Interviewer: The starting design is a 66-residue minibinder: MSEEQKQIIERLKKLLDEGKITEEEYNRFKNAVENGSSSEIIAVLISLVAVLNDEVLVKLAKRVLS

Its target is a Tegunavirus tail fiber assembly protein: MKTKILKHIKGIKWSHNEDGGAYYKDVNGVDWYQQRNALPEGKIVVVVDSATNLVMVVIDSEPGKISLPVPLLCESVDVYQLECDMTTKKFESSYWNFENGQFVEVIKRNTPEENKTIQSQIIAECNTNIDILRDKVEYNLASDEDKKLLDIIKMYRIAVYDLDMANPTWPIKPF

Computed backbone of the complex, before any changes:
Amino acid sequence: MKTKILKHIKGIKWSHNEDGGAYYKDVNGVDWYQQRNALPEGKIVVVVDSATNLVMVVIDSEPGKISLPVPLLCESVDVYQLECDMTTKKFESSYWNFENGQFVEVIKRNTPEENKTIQSQIIAECNTNIDILRDKVEYNLASDEDKKLLDIIKMYRIAVYDLDMANPTWPIKPF
Amino acid sequence: MSEEQKQIIERLKKLLDEGKITEEEYNRFKNAVENGSSSEIIAVLISLVAVLNDEVLVKLAKRVLS
């Protein structure tokens, strides 16, 4: 529960490309790689989505190996080096936020059975939308956008159906 | 890098050149494609289709799934 912030690198995001490599800067324009390479070893480092406070990565060994996770919708991350009781084992069992200098458990990670329930719910939503759009096409009531959306939802449904329920990467819902 | 990843990144570059996405978006989306394993690439591609609604990406997704 007790957490001490040793370093806080705020608002790291993409800056430019150079010599085939991507470069990132914090809110003060300071280079990410320079700051990463200066982090002391032996303390836990966490990477946090700047907008949602979601903890994305926990690293407990070598700061020089930190790879920034930049999901499709995440514009920037904050990087903290901490003294705390968070462990990789605790991180792997749940989703966490890092708020006001503290870890807040948001939700336990889903079991394969819970993921299968989510999958079934998503498939049912797809089926409903596909049924409506298919009927519009049959009766010549579908716009060009309706026809495009029908194709996209069908592909999305296949992608969701084929996911590994042990560790799924859920695609973004197109509707 | 797989052929699918190369084709997706190539399309993202064209969207950037056409001004349909920003350089920040291009690098963010490119990074997501490069970091995906072969099993994750289909999910990333479908997510890009959902976000960008681009006809070329839709055709690419159909080809990858067939």

How does the binder sit?

Designer: All structures and binding changes here are computed from modelled interfaces, not measured. Binder helices 3 and 4 lie against a target helix bearing I152 and M155, and helix 3 also follows the target loop from T169 to P174. Helix 2 reaches target W14, V70 and L72.

Interviewer: Suppose we change V to L at binder position 51. What happens to binding?

Designer: It is predicted to improve. V51, in helix 3, only grazes target I172, whereas the longer leucine rests against both I172 and L72, probably filling a hydrophobic gap. This variant becomes the template, the basis for further changes and comparisons.

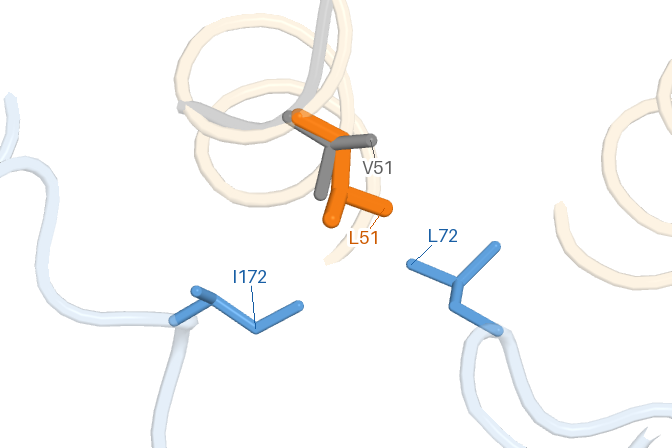
V to L at position 51, with the old side chain gray, the new one orange, and target L72 and I172 blue. These views use one predicted model apiece and draw its polar contacts as dashes; the description keeps to bonds found in a majority of the models.

Interviewer: Does E to D at both positions 25 and 40 make the binder less effective?

Designer: No, more effective in the model, and both changes join the template. D25 brushes target I172, where E25 has no steady contact. D40 turns the previous template's glancing contact with target T169 into packing and a hydrogen bond. The pose shifts: helix 2 leaves target W14, while binder R28 and F29 engage the target loop. Shorter side chains may allow this fit, but neither change can take sole credit.

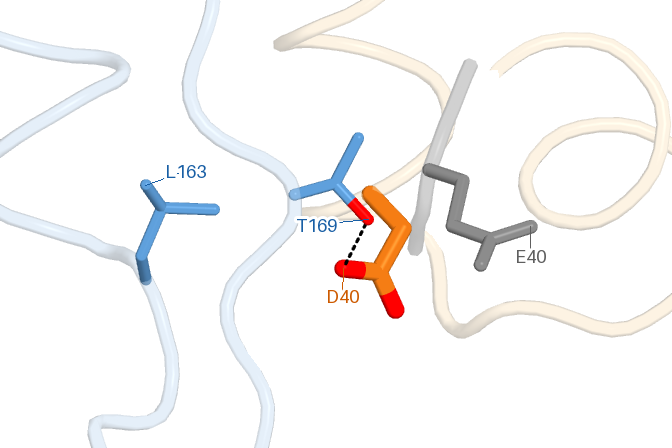
E to D at position 40, with target L163 and T169.

Interviewer: What is your verdict on A to L at position 43?

Designer: Very unfavourable; predicted binding falls sharply. A43, in helix 3, nestles against target T169 and P171, and leucine yields no reliable pose. There is probably room for little more than a methyl group.

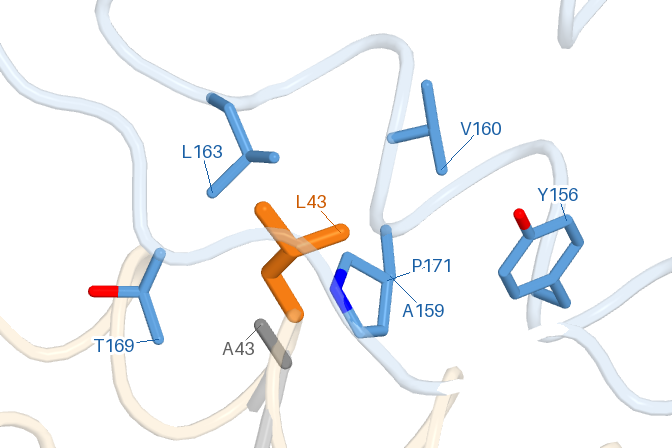
A to L at position 43, overlaid on the template's pose, with target Y156, A159, V160, L163, T169 and P171.

Interviewer: With N to D at position 53 and V to L at position 58, does binding get stronger?

Designer: No, it is expected to stay about the same, so the template stands. Binder loop residue 53 skims target K148 either way. In helix 4, L58 grazes target I152 as well as M155, and K62 gains packing against M155, apparently to little effect.

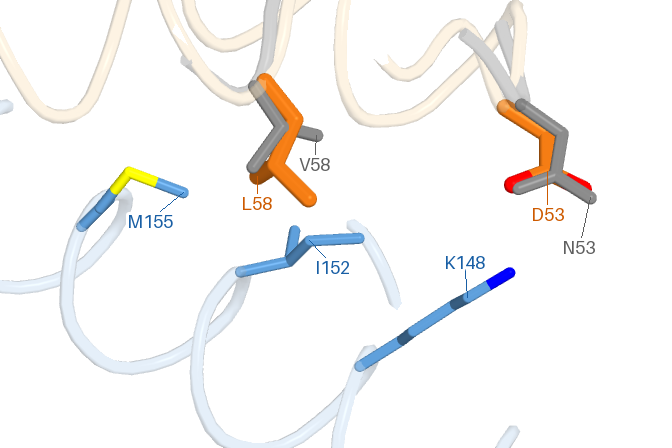
N to D at position 53 and V to L at position 58, with target K148, I152 and M155.

Interviewer: Suppose we introduce F to Q at position 29. What follows?

Designer: Predicted binding weakens greatly. The template's F29 lies against target T169 and I172, while the variant cannot be placed with confidence. Polar glutamine is presumably a poor substitute for that hydrophobic ring.

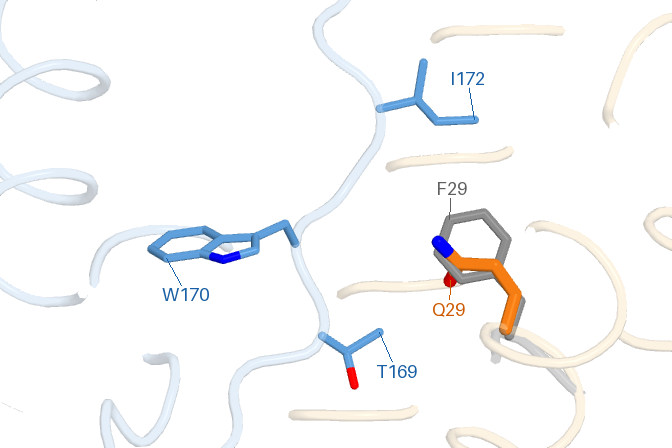
F to Q at position 29, overlaid on the template's pose, with target T169, W170 and I172.

Interviewer: Do D to Y at position 40 and I to F at position 42 make the binder less effective?

Designer: Yes, far less, by prediction. Binder D40 hydrogen-bonds to target T169, and I42 lightly touches target A159. With two aromatic rings there, no dependable pose emerges. Either could crowd helix 3 away.

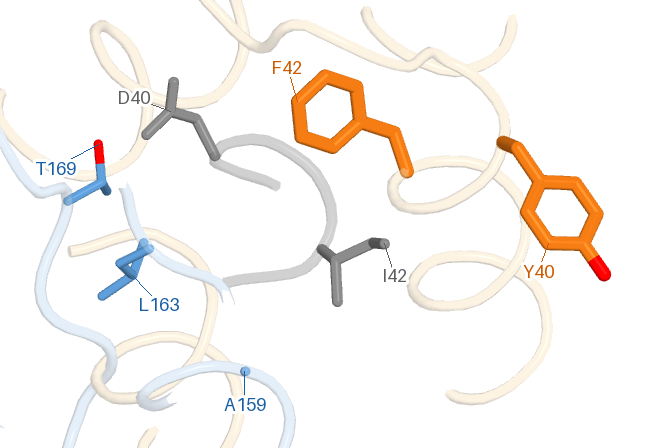
D to Y at position 40 and I to F at position 42, overlaid on the template's pose, with target A159, L163 and T169.

Interviewer: How do you judge S to N at position 47?

Designer: Unfavourable; computed binding drops steeply. S47, in helix 3, sits against target I172 and hydrogen-bonds to its backbone. Asparagine leaves the pose uncertain, perhaps because its amide is too large for that close approach.

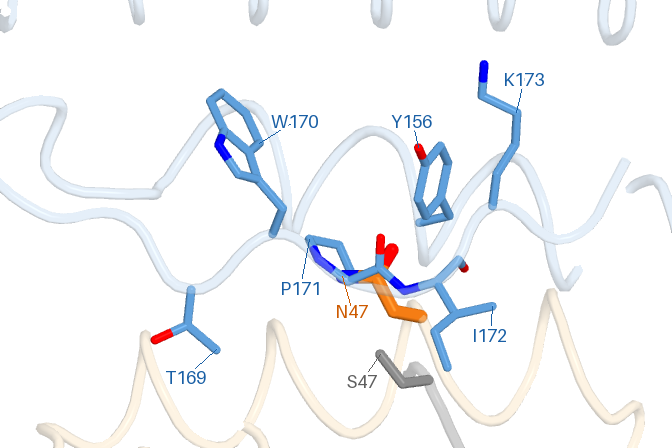
S to N at position 47, overlaid on the template's pose, with target Y156 and T169 through K173.

Interviewer: If the binder carries R to S at position 28 and A to Y at position 43, does it bind more strongly?

Designer: No, it is predicted to weaken greatly, with no trustworthy pose. Serine may be too short for R28's hydrogen bond to the target W170 backbone, and tyrosine may overfill A43's place against target T169 and P171. Their effects cannot be separated.

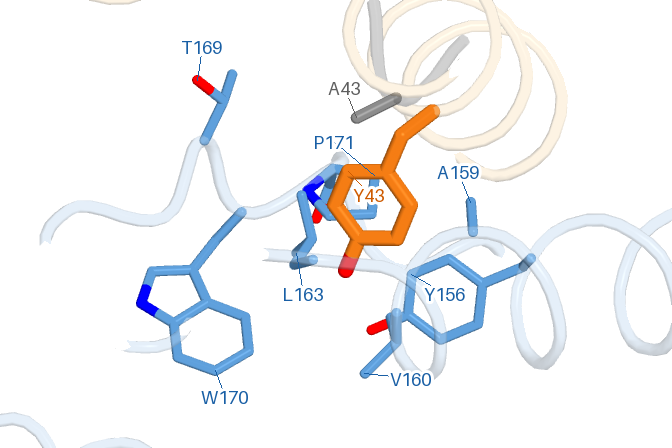
A to Y at position 43, overlaid on the template's pose, with target residues including T169, W170 and P171.

Interviewer: Suppose A to Y at position 43 comes with V to L at position 58. What happens?

Designer: Modelled binding is much weaker, and the pose is unresolved. Binder V58 only skims target M155, and leucine there is tolerated in the earlier pairing. Crowding at position 43 is therefore the likelier cause.

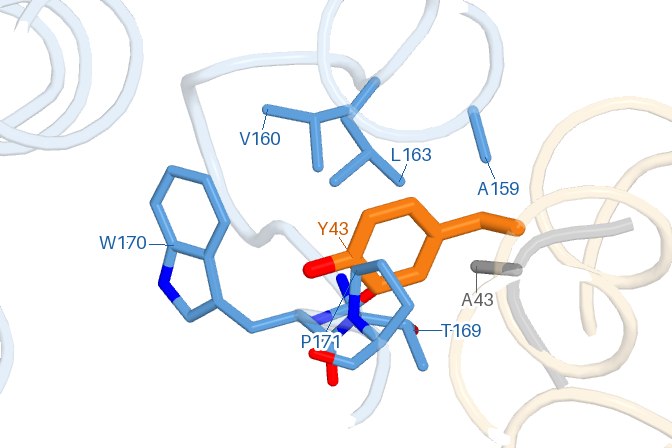
A to Y at position 43, overlaid on the template's pose, with target residues including A159, L163 and P171.

Interviewer: Do F to I at position 29 and L to W at position 65 reduce binding?

Designer: Yes, severely in the model, which finds no convincing placement. Isoleucine may not cover target T169 and I172 as F29 does. Tryptophan may be too bulky where L65, in helix 4, meets target M155 and I158. Either could be responsible.

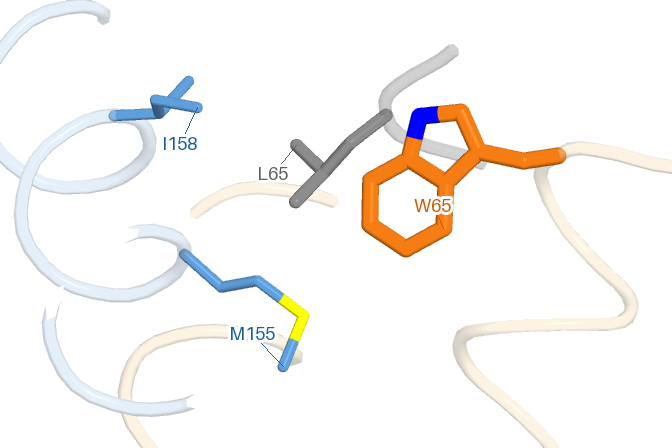
L to W at position 65, overlaid on the template's pose, with target M155 and I158.

Interviewer: What verdict does D to L at position 40 get?

Designer: Strongly unfavourable for predicted binding, with no reliable pose. Leucine resembles aspartate in shape but cannot make its hydrogen bond to target T169, suggesting that polarity matters here.

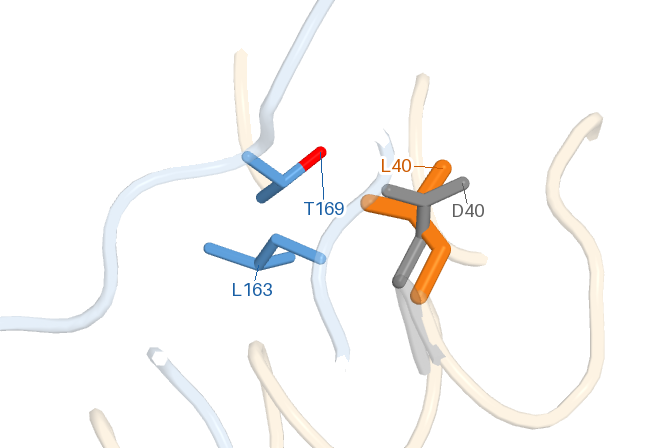
D to L at position 40, overlaid on the template's pose, with target L163 and T169.

Interviewer: With E to Y at position 55, does binding strengthen?

Designer: No, it is expected to weaken greatly. In helix 4, E55 forms a salt bridge with target K148; tyrosine instead touches and hydrogen-bonds to target D151. Binder K62 gains target M155, while I46 loses target A159. The new contacts apparently cannot replace the charge pair and lost packing.

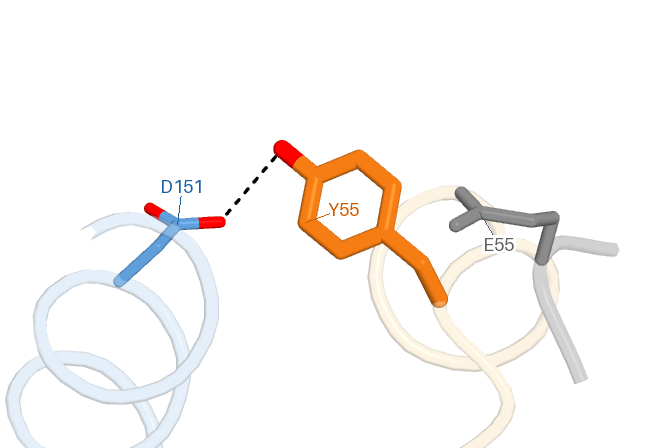
E to Y at position 55, the old binder overlaid on the new pose, with target D151.

Interviewer: Suppose we combine D to T at position 40 with S to D at position 47. What then?

Designer: Computed binding falls a long way, and no clear pose remains. The hydrogen bonds to target T169 and I172 are both at risk. Threonine may not reach, and aspartate may bury a charge, but neither is tested alone.

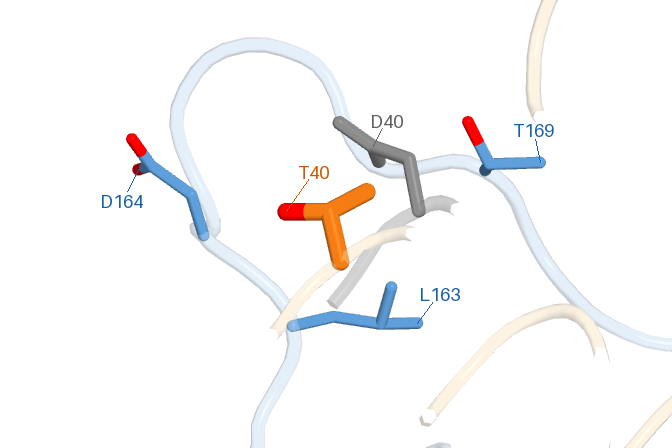
D to T at position 40, overlaid on the template's pose, with target L163, D164 and T169.

Interviewer: Does R to K at position 28 make the binder less effective?

Designer: Yes, according to the prediction. Arginine's hydrogen bond to the target W170 backbone disappears, and lysine finds no lasting partner. The pose shifts: binder I46 gains target P171, but F29 and A32 leave target T169, and S39 loses its bond to the target D162 backbone. Positive charge alone seems insufficient.

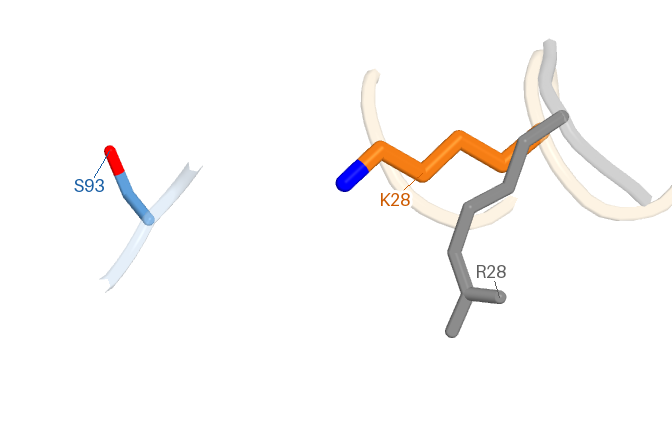
R to K at position 28, the old binder overlaid on the new pose, with target S93.

Interviewer: Your verdict on I to F at position 46?

Designer: Unfavourable; modelled binding goes down sharply. I46, in helix 3, meets target M155, Y156 and A159, and phenylalanine loses Y156. Binder S39, A43 and V49 also lose contacts, so the ring may wedge the helix away.

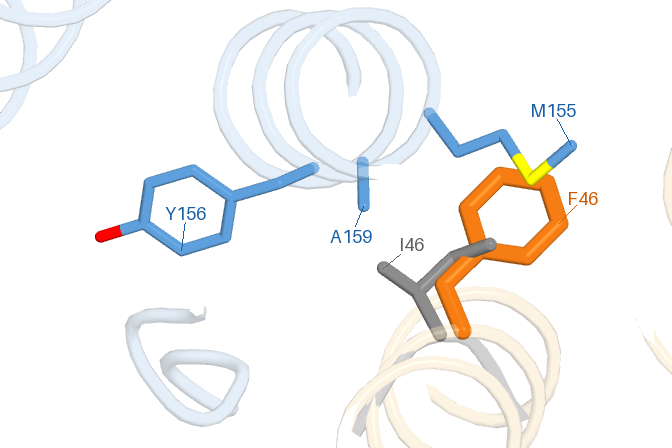
I to F at position 46, with target M155, Y156 and A159.

Interviewer: If the binder carries N to K at position 53, does binding get stronger?

Designer: Yes, it is predicted to, and the change joins the template. N53 merely brushes target K148, while K53 hydrogen-bonds to it through the binder backbone and lies against target I152. Binder A50, V58 and A61 gain packing too. Lysine's long hydrocarbon stem may matter more than its charge.

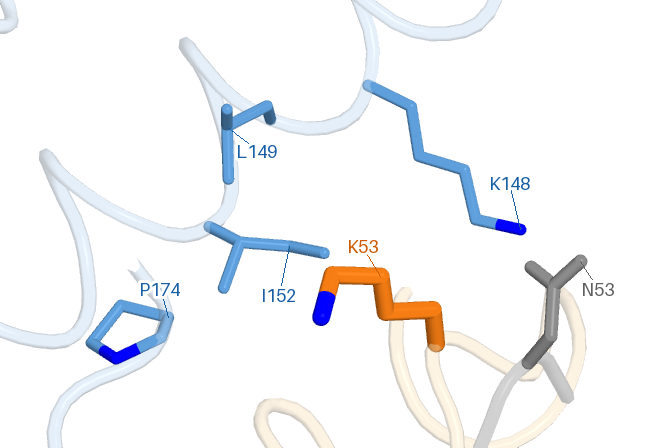
N to K at position 53, with target K148, L149, I152 and P174.

Interviewer: Suppose we introduce D to W at position 54. What happens?

Designer: Predicted binding weakens greatly. D54 hardly reaches target K148, and tryptophan holds no steady contact. Yet binder K53 loses its hold on target K148 and I152, and A50 leaves target I172. The harm seems indirect, perhaps through the binder loop's shape.

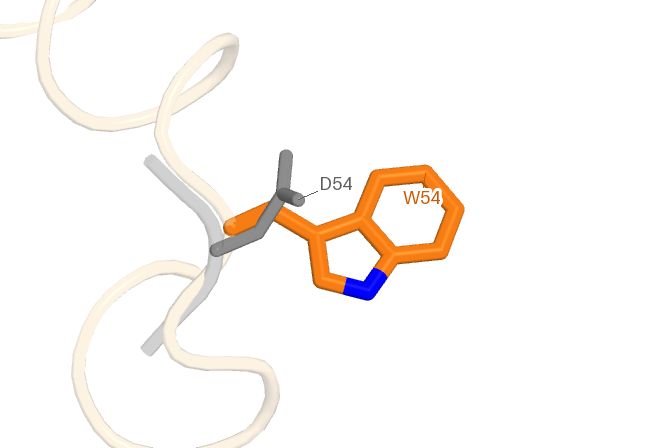
D to W at position 54, with no target residue close enough to draw.

Interviewer: Which design is best overall?

Designer: The one combining V to L at position 51, E to D at positions 25 and 40, and N to K at position 53: MSEEQKQIIERLKKLLDEGKITEEDYNRFKNAVENGSSSDIIAVLISLVALLKDEVLVKLAKRVLS

It is predicted to bind far better than the start, with a confidently modelled interface.

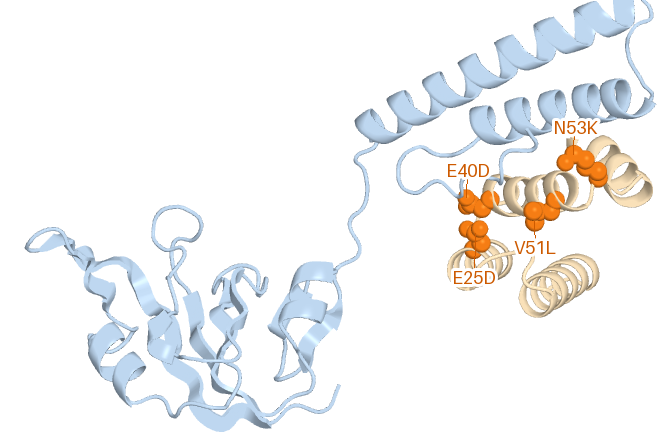
The final complex, with the target pale blue, the binder pale orange and the changed side chains as orange spheres.

Interviewer: What does this target want from a binder?

Designer: Along the target's loop residues, the predictions favour hydrogen bonds from binder R28, S39, D40 and S47, hydrophobic cover from F29, A50 and L51, and a tiny side chain at 43. Against the target helix, they favour aliphatic packing from binder I46, V49, V58, A61 and L65, helped by K53. Salt bridges flank that patch, from binder E55 to target K148 and binder K62 to target D151.

They argue against extra bulk at binder positions 43, 46, 47 and 54, against giving up the ring at 29 or the acids at 40 and 55, and against treating lysine as a stand-in for arginine at 28.